Engineer: The target is a YdcF family protein from Polynucleobacter: MALIDFLIVGWLPASEFGLQILEDAIPKASLSSYSESDIGGIIILGGAVEGGQIAQDREEVSIYSSAERVTKAFELIRQYPSPHFIFSGFSGRINPTGISEADAFKQLIAEQGLTQMTDKTAHYEKQSRNTYENVLYMKPMIQEYGLKNEAGSLKPWLLITSASHMYRSIKIFEKQGISVIPVPVDYQTANSLQWRAFDLENGMQNWNKLVHEAIGTLAYWSTGKI

The starting minibinder is: EDYKFFTIQLLENIRLYILLSVDVLVGILKIDGQYYLFEYPPDDYYSQNIFENPVIEELDSDLTEEEVEEIKREAYEEYMKELNQ

Structure prediction before any mutation:
């Protein structure tokens, strides 16, 4: 059993195949076909920025996994400066003290010199405990700050999150009647599998992501959230 | 209802009892008559690494099906209580 576990975890194609299917489930939208006036706003789902007691005590914000959510956010905020954006993070039971993930992201905005540019467009959702609540609590903010077309309907919002998380996230937005344009980032798989690669650490990370989203999708589907 | 129950016979000596919700999977793993309680939060960005020991408690042996269901429900309620603090 231990040898089989070692091989399944470390031989990268085993996890890459499943993860590639998950990451490809929602195609990346072509942003070159959208002007600033075509989008209702920008949504950034949390999970990449380290808040909590360490960030408070060290006065330094860390970005661990999924850093591309943050860097893509900065790119799109600069490219689309007039639409409002919402950063929606988690209130985590693991980090009940210190600064919130949302507060940490706000500090990164300041460090990037974006405070004045985002003075009237930045919004932070801090109460969510899960992805369903991310969408539920952002819904009134989207309705208030979203750009509308001539018919009075909300324009679609750009949605930034990891490619592995995009399927579950979009299904929740669709269930809530919110139109989004997918901006998946943080890909862990390429177009081809690494047939000769053995890497226990990356294999473990890939399997964690795959299992996490599989269980999350099953939970959301079985309870009617998607 | 906010959660669903599943019971899965994985192998002749391994059975898995699951309470599944959007906030947490609460499981009881029965291996050779021994019961282990574990939790897995599917939306925690810093989720428990599946390659670390997920067991939060070894339970008594010889539990009835009713006791297993109650232990799962109690664990779920305690998790949600802490989550809502």
């Amino acid at each position: 059993m231990a040898l089989i576990d070692f091989l399944i975890v470390g031989w990268l194609p085993a996890s890459e195949f499943g993860l590639q299917i998950l990451e490809d489930a929602i195609p990346k939208a072509s942003l070159s076909s959208y002007s600033e006036s075509d989008i209702g706003g920008i949504i950034i789902l949390g999970g990449a920025v380290e808040g909590g007691q360490i960030a408070q005590d060290r006065e330094e914000v860390s970005i661990y996994s999924s850093a591309e959510r943050v860097t893509k956010a900065f790119e799109l905020i600069r490219q689309y400066p007039s639409p409002h954006f919402i950063f929606s993070g988690f209130s985590g039971r693991i980090n009940p003290t210190g600064i919130s993930e949302a507060d940490a992201f706000k500090q990164l905005i300041a460090e990037q010199g974006l405070t004045q540019m985002t003075d009237k467009t930045a919004h932070y959702e801090k109460q969510s405990r899960n992805t369903y609540e991310n969408v539920l609590y952002m819904k009134p903010m989207i309705q208030e700050y979203g750009l509308k077309n001539e018919a009075g309907s909300l324009k679609p919002w750009l949605l930034i999150t990891s490619a592995s998380h995009m399927y579950r996230s979009i299904k929740i937005f669709e269930k809530q009647g919110i139109s989004v344009i997918p901006v998946p980032v943080d890909y862990q798989t390429a177009n081809s599998l690494q047939w000769r690669a053995f890497d226990l650490e990356n294999g473990m990370q890939n399997w964690n992501k795959l299992v996490h989203e599989a269980i999350g999708t099953l939970a959301y589907w079985s309870t009617g959230k998607i | 209802e906010d959660y669903k129950f599943f019971t899965i016979q994985l192998l002749e000596n391994i059975r898995l009892y699951i309470l599944l919700s959007v906030d947490v999977l609460v499981g009881i793993l029965k291996i050779d008559g021994q019961y282990y309680l574990f939790e897995y939060p599917p939306d925690d960005y810093y989720s428990q690494n599946i390659f670390e020991n997920p067991v939060i408690e070894e339970l008594d042996s010889d539990l009835t099906e009713e006791e297993v269901e109650e232990i799962k429900r109690e664990a779920y309620e305690e998790y949600m209580k802490e989550l809502n603090q």

Where do they meet?

Analyst: All structures and binding outcomes here are computed predictions, not measurements. The binder's L20, V22, L25, I50 and F51 cover a largely hydrophobic, helical surface running from target M204 to Y220. Binder D43 sits in a polar patch by target T131 and R168, while binder Y45 lies against the target loops carrying G47 and F90.

Engineer: The first trial swaps in L25E and E39D, on the third and fourth strands. What happens?

Analyst: The pair is predicted to weaken binding sharply. Binder L25 rests on target I215, and binder E39 forms a salt bridge with target R93. The variant cannot be placed reliably, but a charge probably suits I215 poorly, and the shorter aspartate may not reach R93.

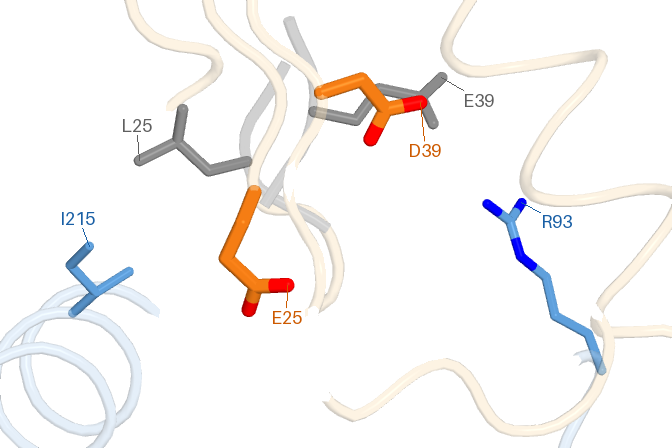
L25E and E39D are overlaid on the earlier pose near target R93 and I215, with old side chains gray, new ones orange and target residues blue. Each close-up shows one of several predicted models, with close polar atoms joined by dashes; the text counts only contacts that most of the models share.

Engineer: What about D43T in the loop, with M80V in the helix?

Analyst: Predicted binding is much weaker. Binder D43 hydrogen-bonds to target T131 and Y220 and pairs with R168, whereas binder M80 only grazes target R129. The new contacts are uncertain, but neutral threonine cannot replace that salt bridge.

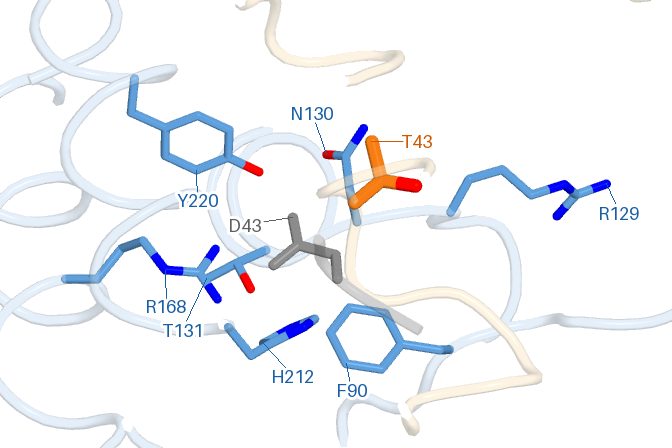
D43T is shown among target F90, N130, T131, R168 and Y220.

Engineer: And E39G with L83D?

Analyst: These are also predicted to weaken binding greatly, leaving no dependable pose. Glycine removes the charge facing target R93 and may loosen the strand. In the helix, binder L83 leans on target R129; aspartate could in principle pair with that arginine, but it gives up nonpolar surface.

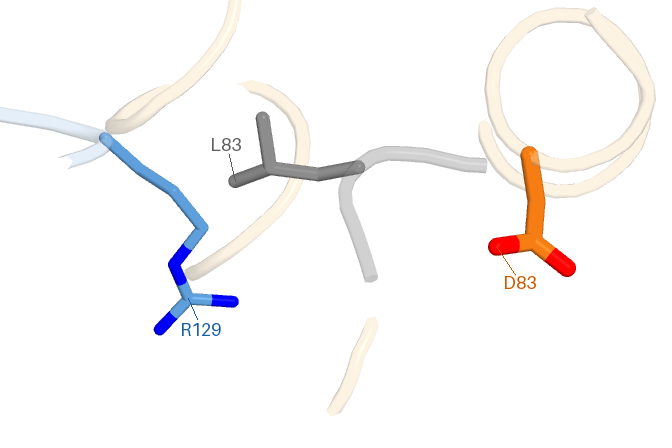
L83D is overlaid on the earlier pose beside target R129.

Engineer: How do Y45L and L83Y fare?

Analyst: They are predicted to weaken binding. Leucine at binder position 45 keeps target F90 but loses G47, perhaps because a flat ring fits better against a glycine loop. Binder Y83 retains the contact with target R129 and adds a hydrogen bond to its backbone. Either swap could carry the cost.

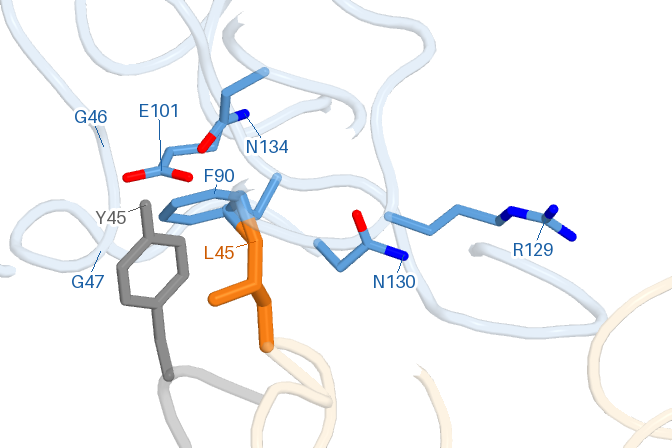
Y45L is shown with target G46, G47, F90 and E101.

Engineer: What do L20F, on the second strand, and the loop swap N49L do?

Analyst: Modelled binding weakens steeply. Binder L20 fits against target L218 and A219, while binder N49 only brushes target M204 and N208. Phenylalanine may be too bulky, and leucine removes a polar group near N208, but there is no trustworthy pose to check either idea.

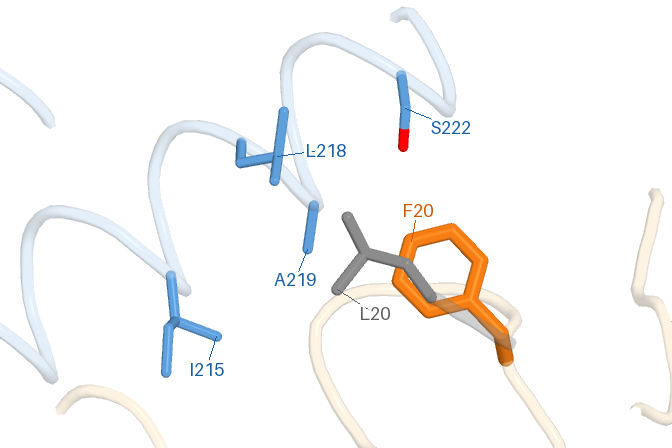
L20F is shown beside target I215, L218, A219 and S222.

Engineer: Suppose the swaps are V22T and N84E.

Analyst: Binding is expected to weaken greatly, and the binder's placement becomes uncertain. Threonine puts a hydroxyl where binder V22 offers a nonpolar surface to target Y220. Binder N84 hydrogen-bonds to target R129, and offering that arginine an opposite charge does not rescue the pair.

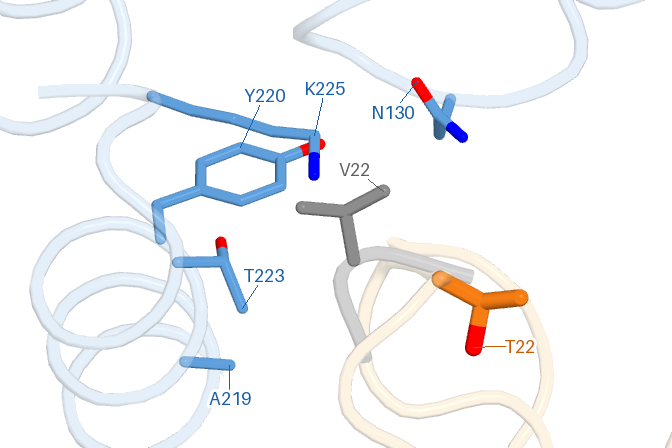
V22T is shown near target N130, A219, Y220 and K225.

Engineer: And V22G together with D43Q?

Analyst: That trial is predicted to weaken binding severely, with no clear bound arrangement. Glycine removes the side chain resting on target Y220, and glutamine lacks the charge that pairs with target R168. Both original residues touch Y220, so the losses may compound.

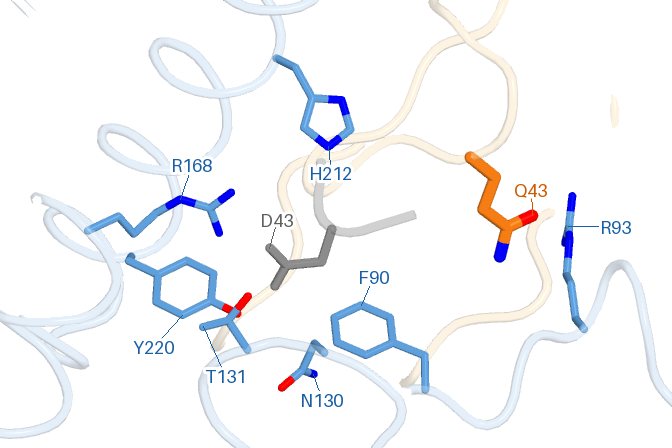
D43Q is overlaid on the earlier pose among target N130, T131, R168 and Y220.

Engineer: What comes of F51E and M80D?

Analyst: A large weakening of predicted binding. The binder's loop residue F51 nestles among target V9, M204, W207 and N208, while M80 hardly meets the target. The new pose is unresolved, but burying a carboxylate in that mostly nonpolar patch would likely be costly.

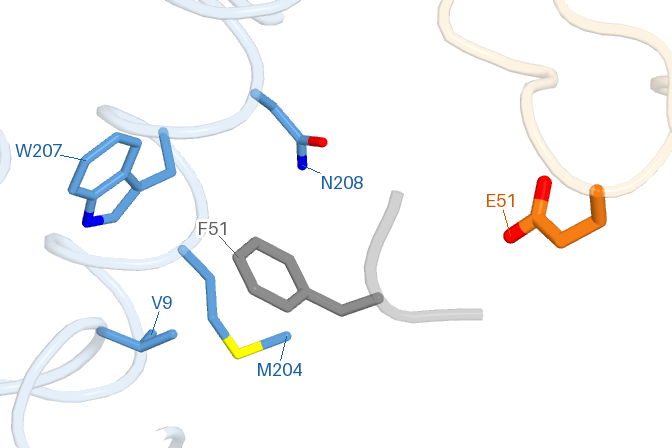
F51E is overlaid on the earlier pose against target V9, M204, W207 and N208.

Engineer: In the same loop, what about D44G and I50Q?

Analyst: They are predicted to weaken binding. Binder I50 contacts target W207, N208 and V211, but glutamine holds no steady contact; position 44 is marginal before and after. The pose shifts, and binder Y40 and P41 gain hydrogen bonds to target H212 while binder F51 loses target V9, M204 and W207. This suggests that I50 helps seat its neighbour, though glycine's flexibility may contribute.

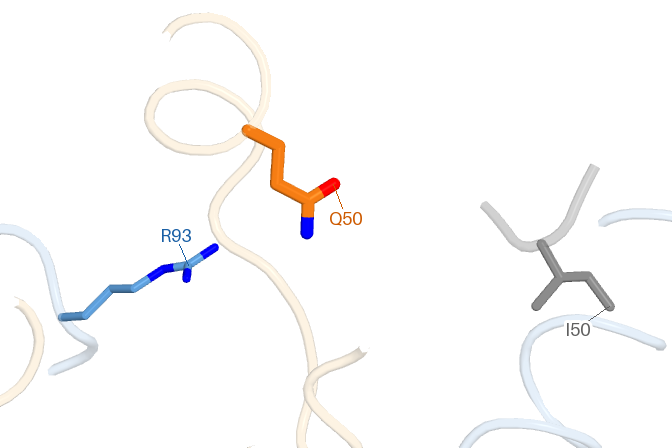
I50Q is shown with target R93, the old binder overlaid on the new pose.

Engineer: What if D43T comes with P41Q?

Analyst: Predicted binding weakens, though less than with D43T and M80V. Binder P41, on the fourth strand, only skims target H212, and threonine again removes the charge facing target R168. Without a reliable pose, the milder loss is unexplained. The starting design remains the current lead.

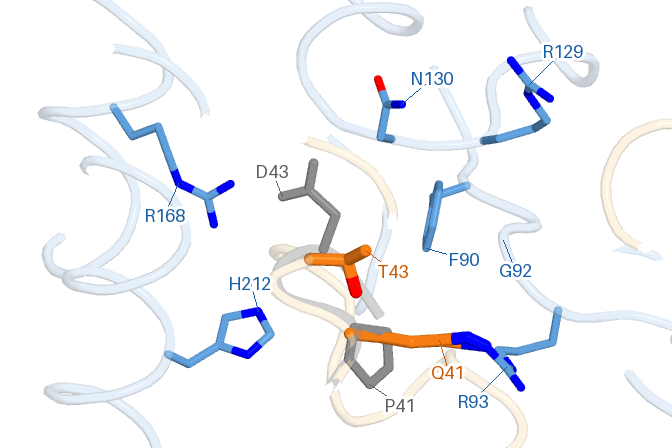
D43T and P41Q are shown near target F90, N130, R168 and H212.

Engineer: How about E1D at the amino terminus, with P42V in the loop?

Analyst: This pair is predicted to strengthen binding, and both swaps enter the current lead. Binder D1 gains a backbone hydrogen bond to target K225, where E1 has no steady partner. Binder P42 hydrogen-bonds through its backbone to target H212 and rests on I215 and G216, whereas valine only grazes them. Binder Y40 and I50 also lose some packing, so the contacts do not readily explain the gain.

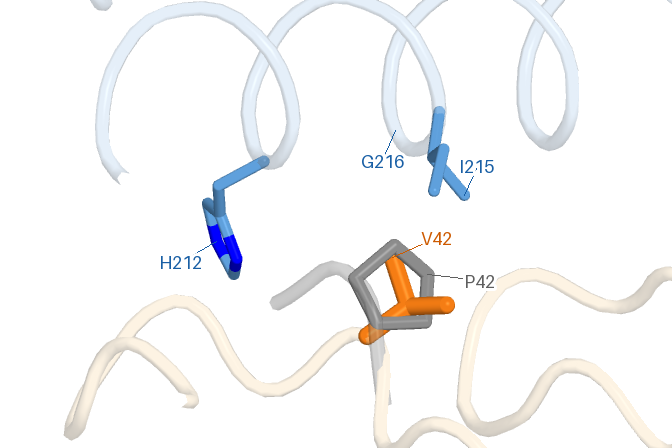
P42V is shown beside target H212, I215 and G216.

Engineer: From there, what do I31K and P54A do?

Analyst: Predicted binding is essentially unchanged, and neither is kept. These strand and loop positions make no lasting target contact before or after. Elsewhere, binder Y40 regains packing with target H212, while binder F6 loses its packing with target S222 and binder N49 its hydrogen bond to target N208.

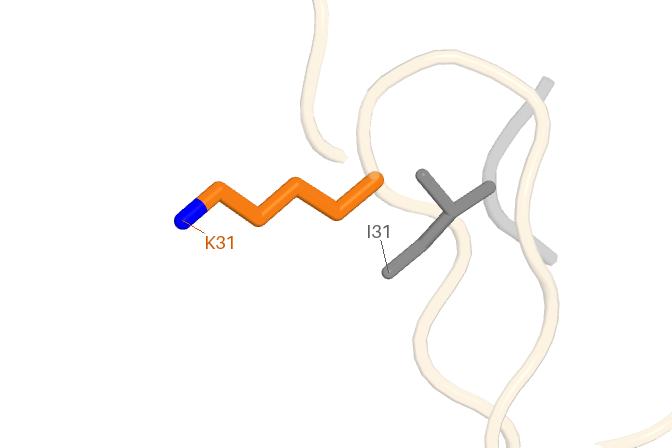
I31K is shown with no target residue close enough to draw.

Engineer: And K4N on the first strand, with Y79V in the helix?

Analyst: They are predicted to weaken binding markedly. Binder K4 lies against target S222, while binder Y79 now only brushes target I94. The variant has no convincing pose, but asparagine may lack lysine's reach, and valine may destabilize the helix.

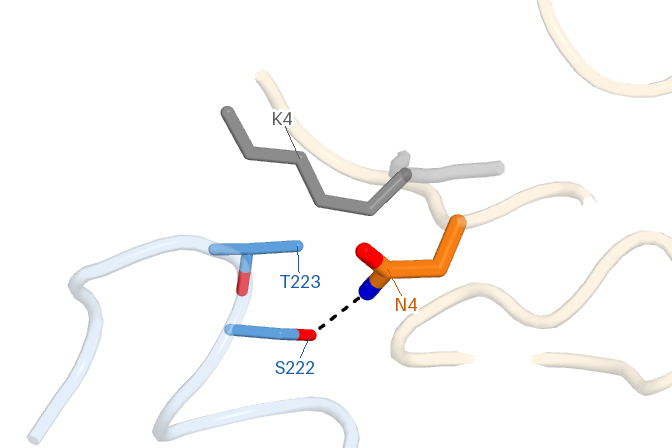
K4N is shown beside target S222 and T223.

Engineer: What happens when Y45L is paired with L20I?

Analyst: Modelled binding stays about level, so the current lead stands. Binder I20 keeps target L218 and A219, binder L45 again keeps target F90 but loses G47, and binder V42 picks up target A219. Leucine at 45 therefore seems tolerable in some settings, which cautions against blaming it alone in the L83Y trial.

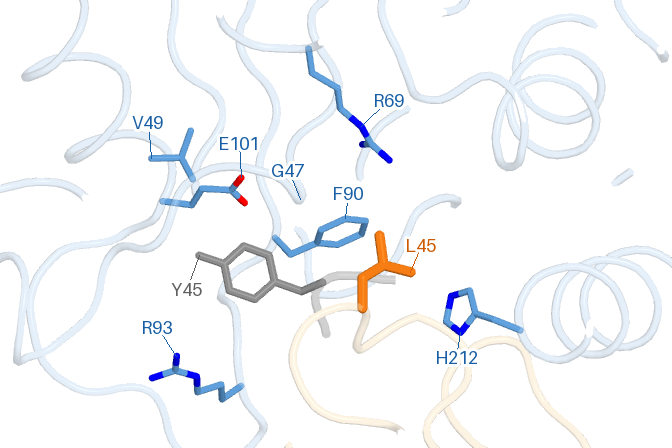
Y45L is shown near target G47, V49, F90 and E101.

Engineer: What about V22Y, with Q85K at the carboxyl terminus?

Analyst: Binding is predicted to weaken substantially. Binder Y22 keeps target Y220 and adds N130 and K225, while position 85 trades a glancing contact with target N95 for one with R93. Binder V42 and D44 gain contacts, but binder F6 and Y46 lose their packing on target S222 and Y64, respectively. The larger ring may disturb the fit elsewhere.

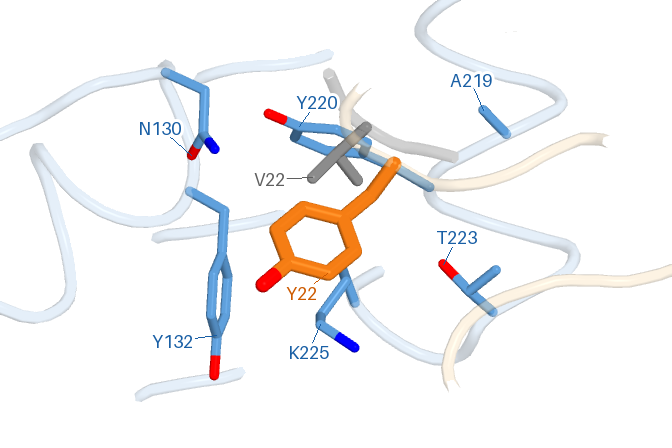
V22Y is shown among target N130, Y132, Y220 and K225.

Engineer: How do the loop swaps S47P and N53V fare?

Analyst: They are predicted to strengthen binding greatly, and both join the current lead. Binder position 47 only skims target H212 before and after, and position 53 has no steady contact. Nearby, binder D44 gains a hydrogen bond to the backbone of target T131, and binder I50 gains packing with target W207, although binder Y46 and L83 lose packing with target Y64 and R129. Proline may stiffen the loop in a useful shape, but its effect cannot be separated from valine's.

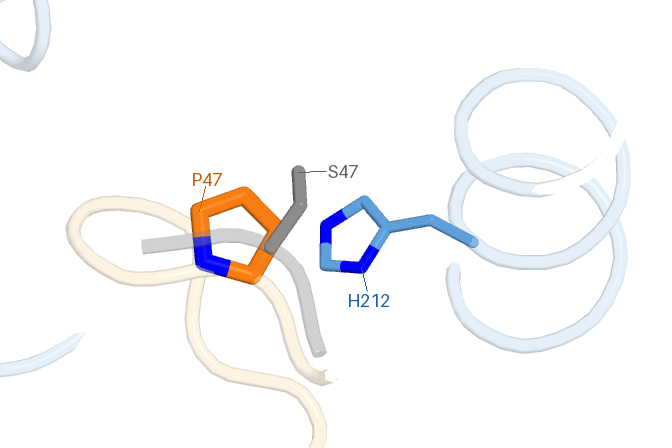
S47P is shown beside target H212.

Engineer: And K4R with V42R?

Analyst: Predicted binding weakens sharply, so neither is kept. Binder R4 retains target S222, adding a hydrogen bond to its backbone and contact with T223. Binder R42 presses on target I215 and G216 more than valine does, but brings a positive charge near target R168. That repulsion is a plausible cause, and binder D44 and N49 also lose hydrogen bonds to target H212 and N208, though D44 gains one through its backbone.

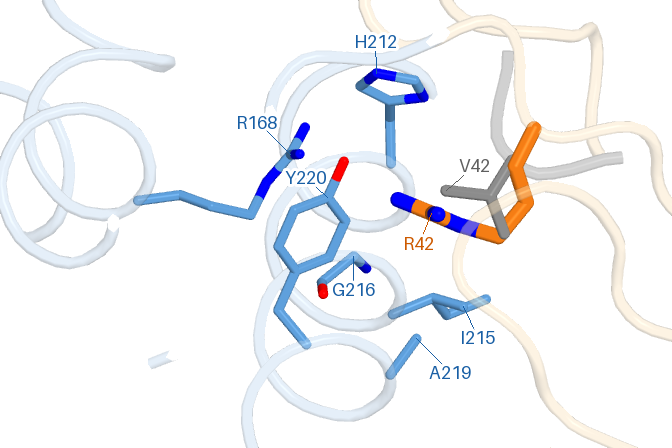
V42R is shown among target R168, H212, I215 and G216.

Engineer: Which design comes out best overall?

Analyst: The one carrying E1D, P42V, S47P and N53V, predicted to bind far more strongly than the start: DDYKFFTIQLLENIRLYILLSVDVLVGILKIDGQYYLFEYPVDDYYPQNIFEVPVIEELDSDLTEEEVEEIKREAYEEYMKELNQ

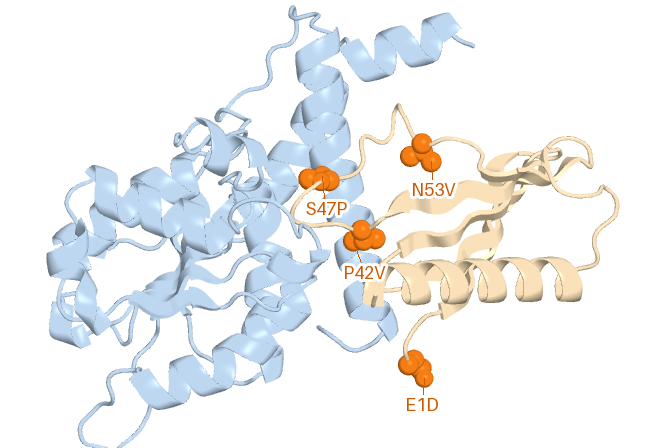
The final complex is shown with the target pale blue, the binder pale orange and the side chains that differ from the start as orange spheres.

Engineer: What does this target want from a binder?

Analyst: The predictions favor nonpolar side chains along its helical surface: binder I50 and F51 around target W207, binder L25 and Y40 on target I215, leucine or isoleucine at binder position 20, and a compact valine at 22. Binder K4 and F6 cover target S222.

They also favor a carboxylate by target T131 and R168. Binder D43 supplies it initially, but D44 does so in the confidently modelled final complex, despite lying near target E213. Binder Y45 and Y46 rest on target F90, while binder D23, N49 and N84 hydrogen-bond to target N130, N208 and R129, respectively.

Because the swaps come in pairs, single-position lessons remain inferences. Still, the predictions disfavor polar or charged replacements on the hydrophobic patches, large rings at binder positions 20 and 22, removing the loop's aspartates, and placing a positive charge near target R168.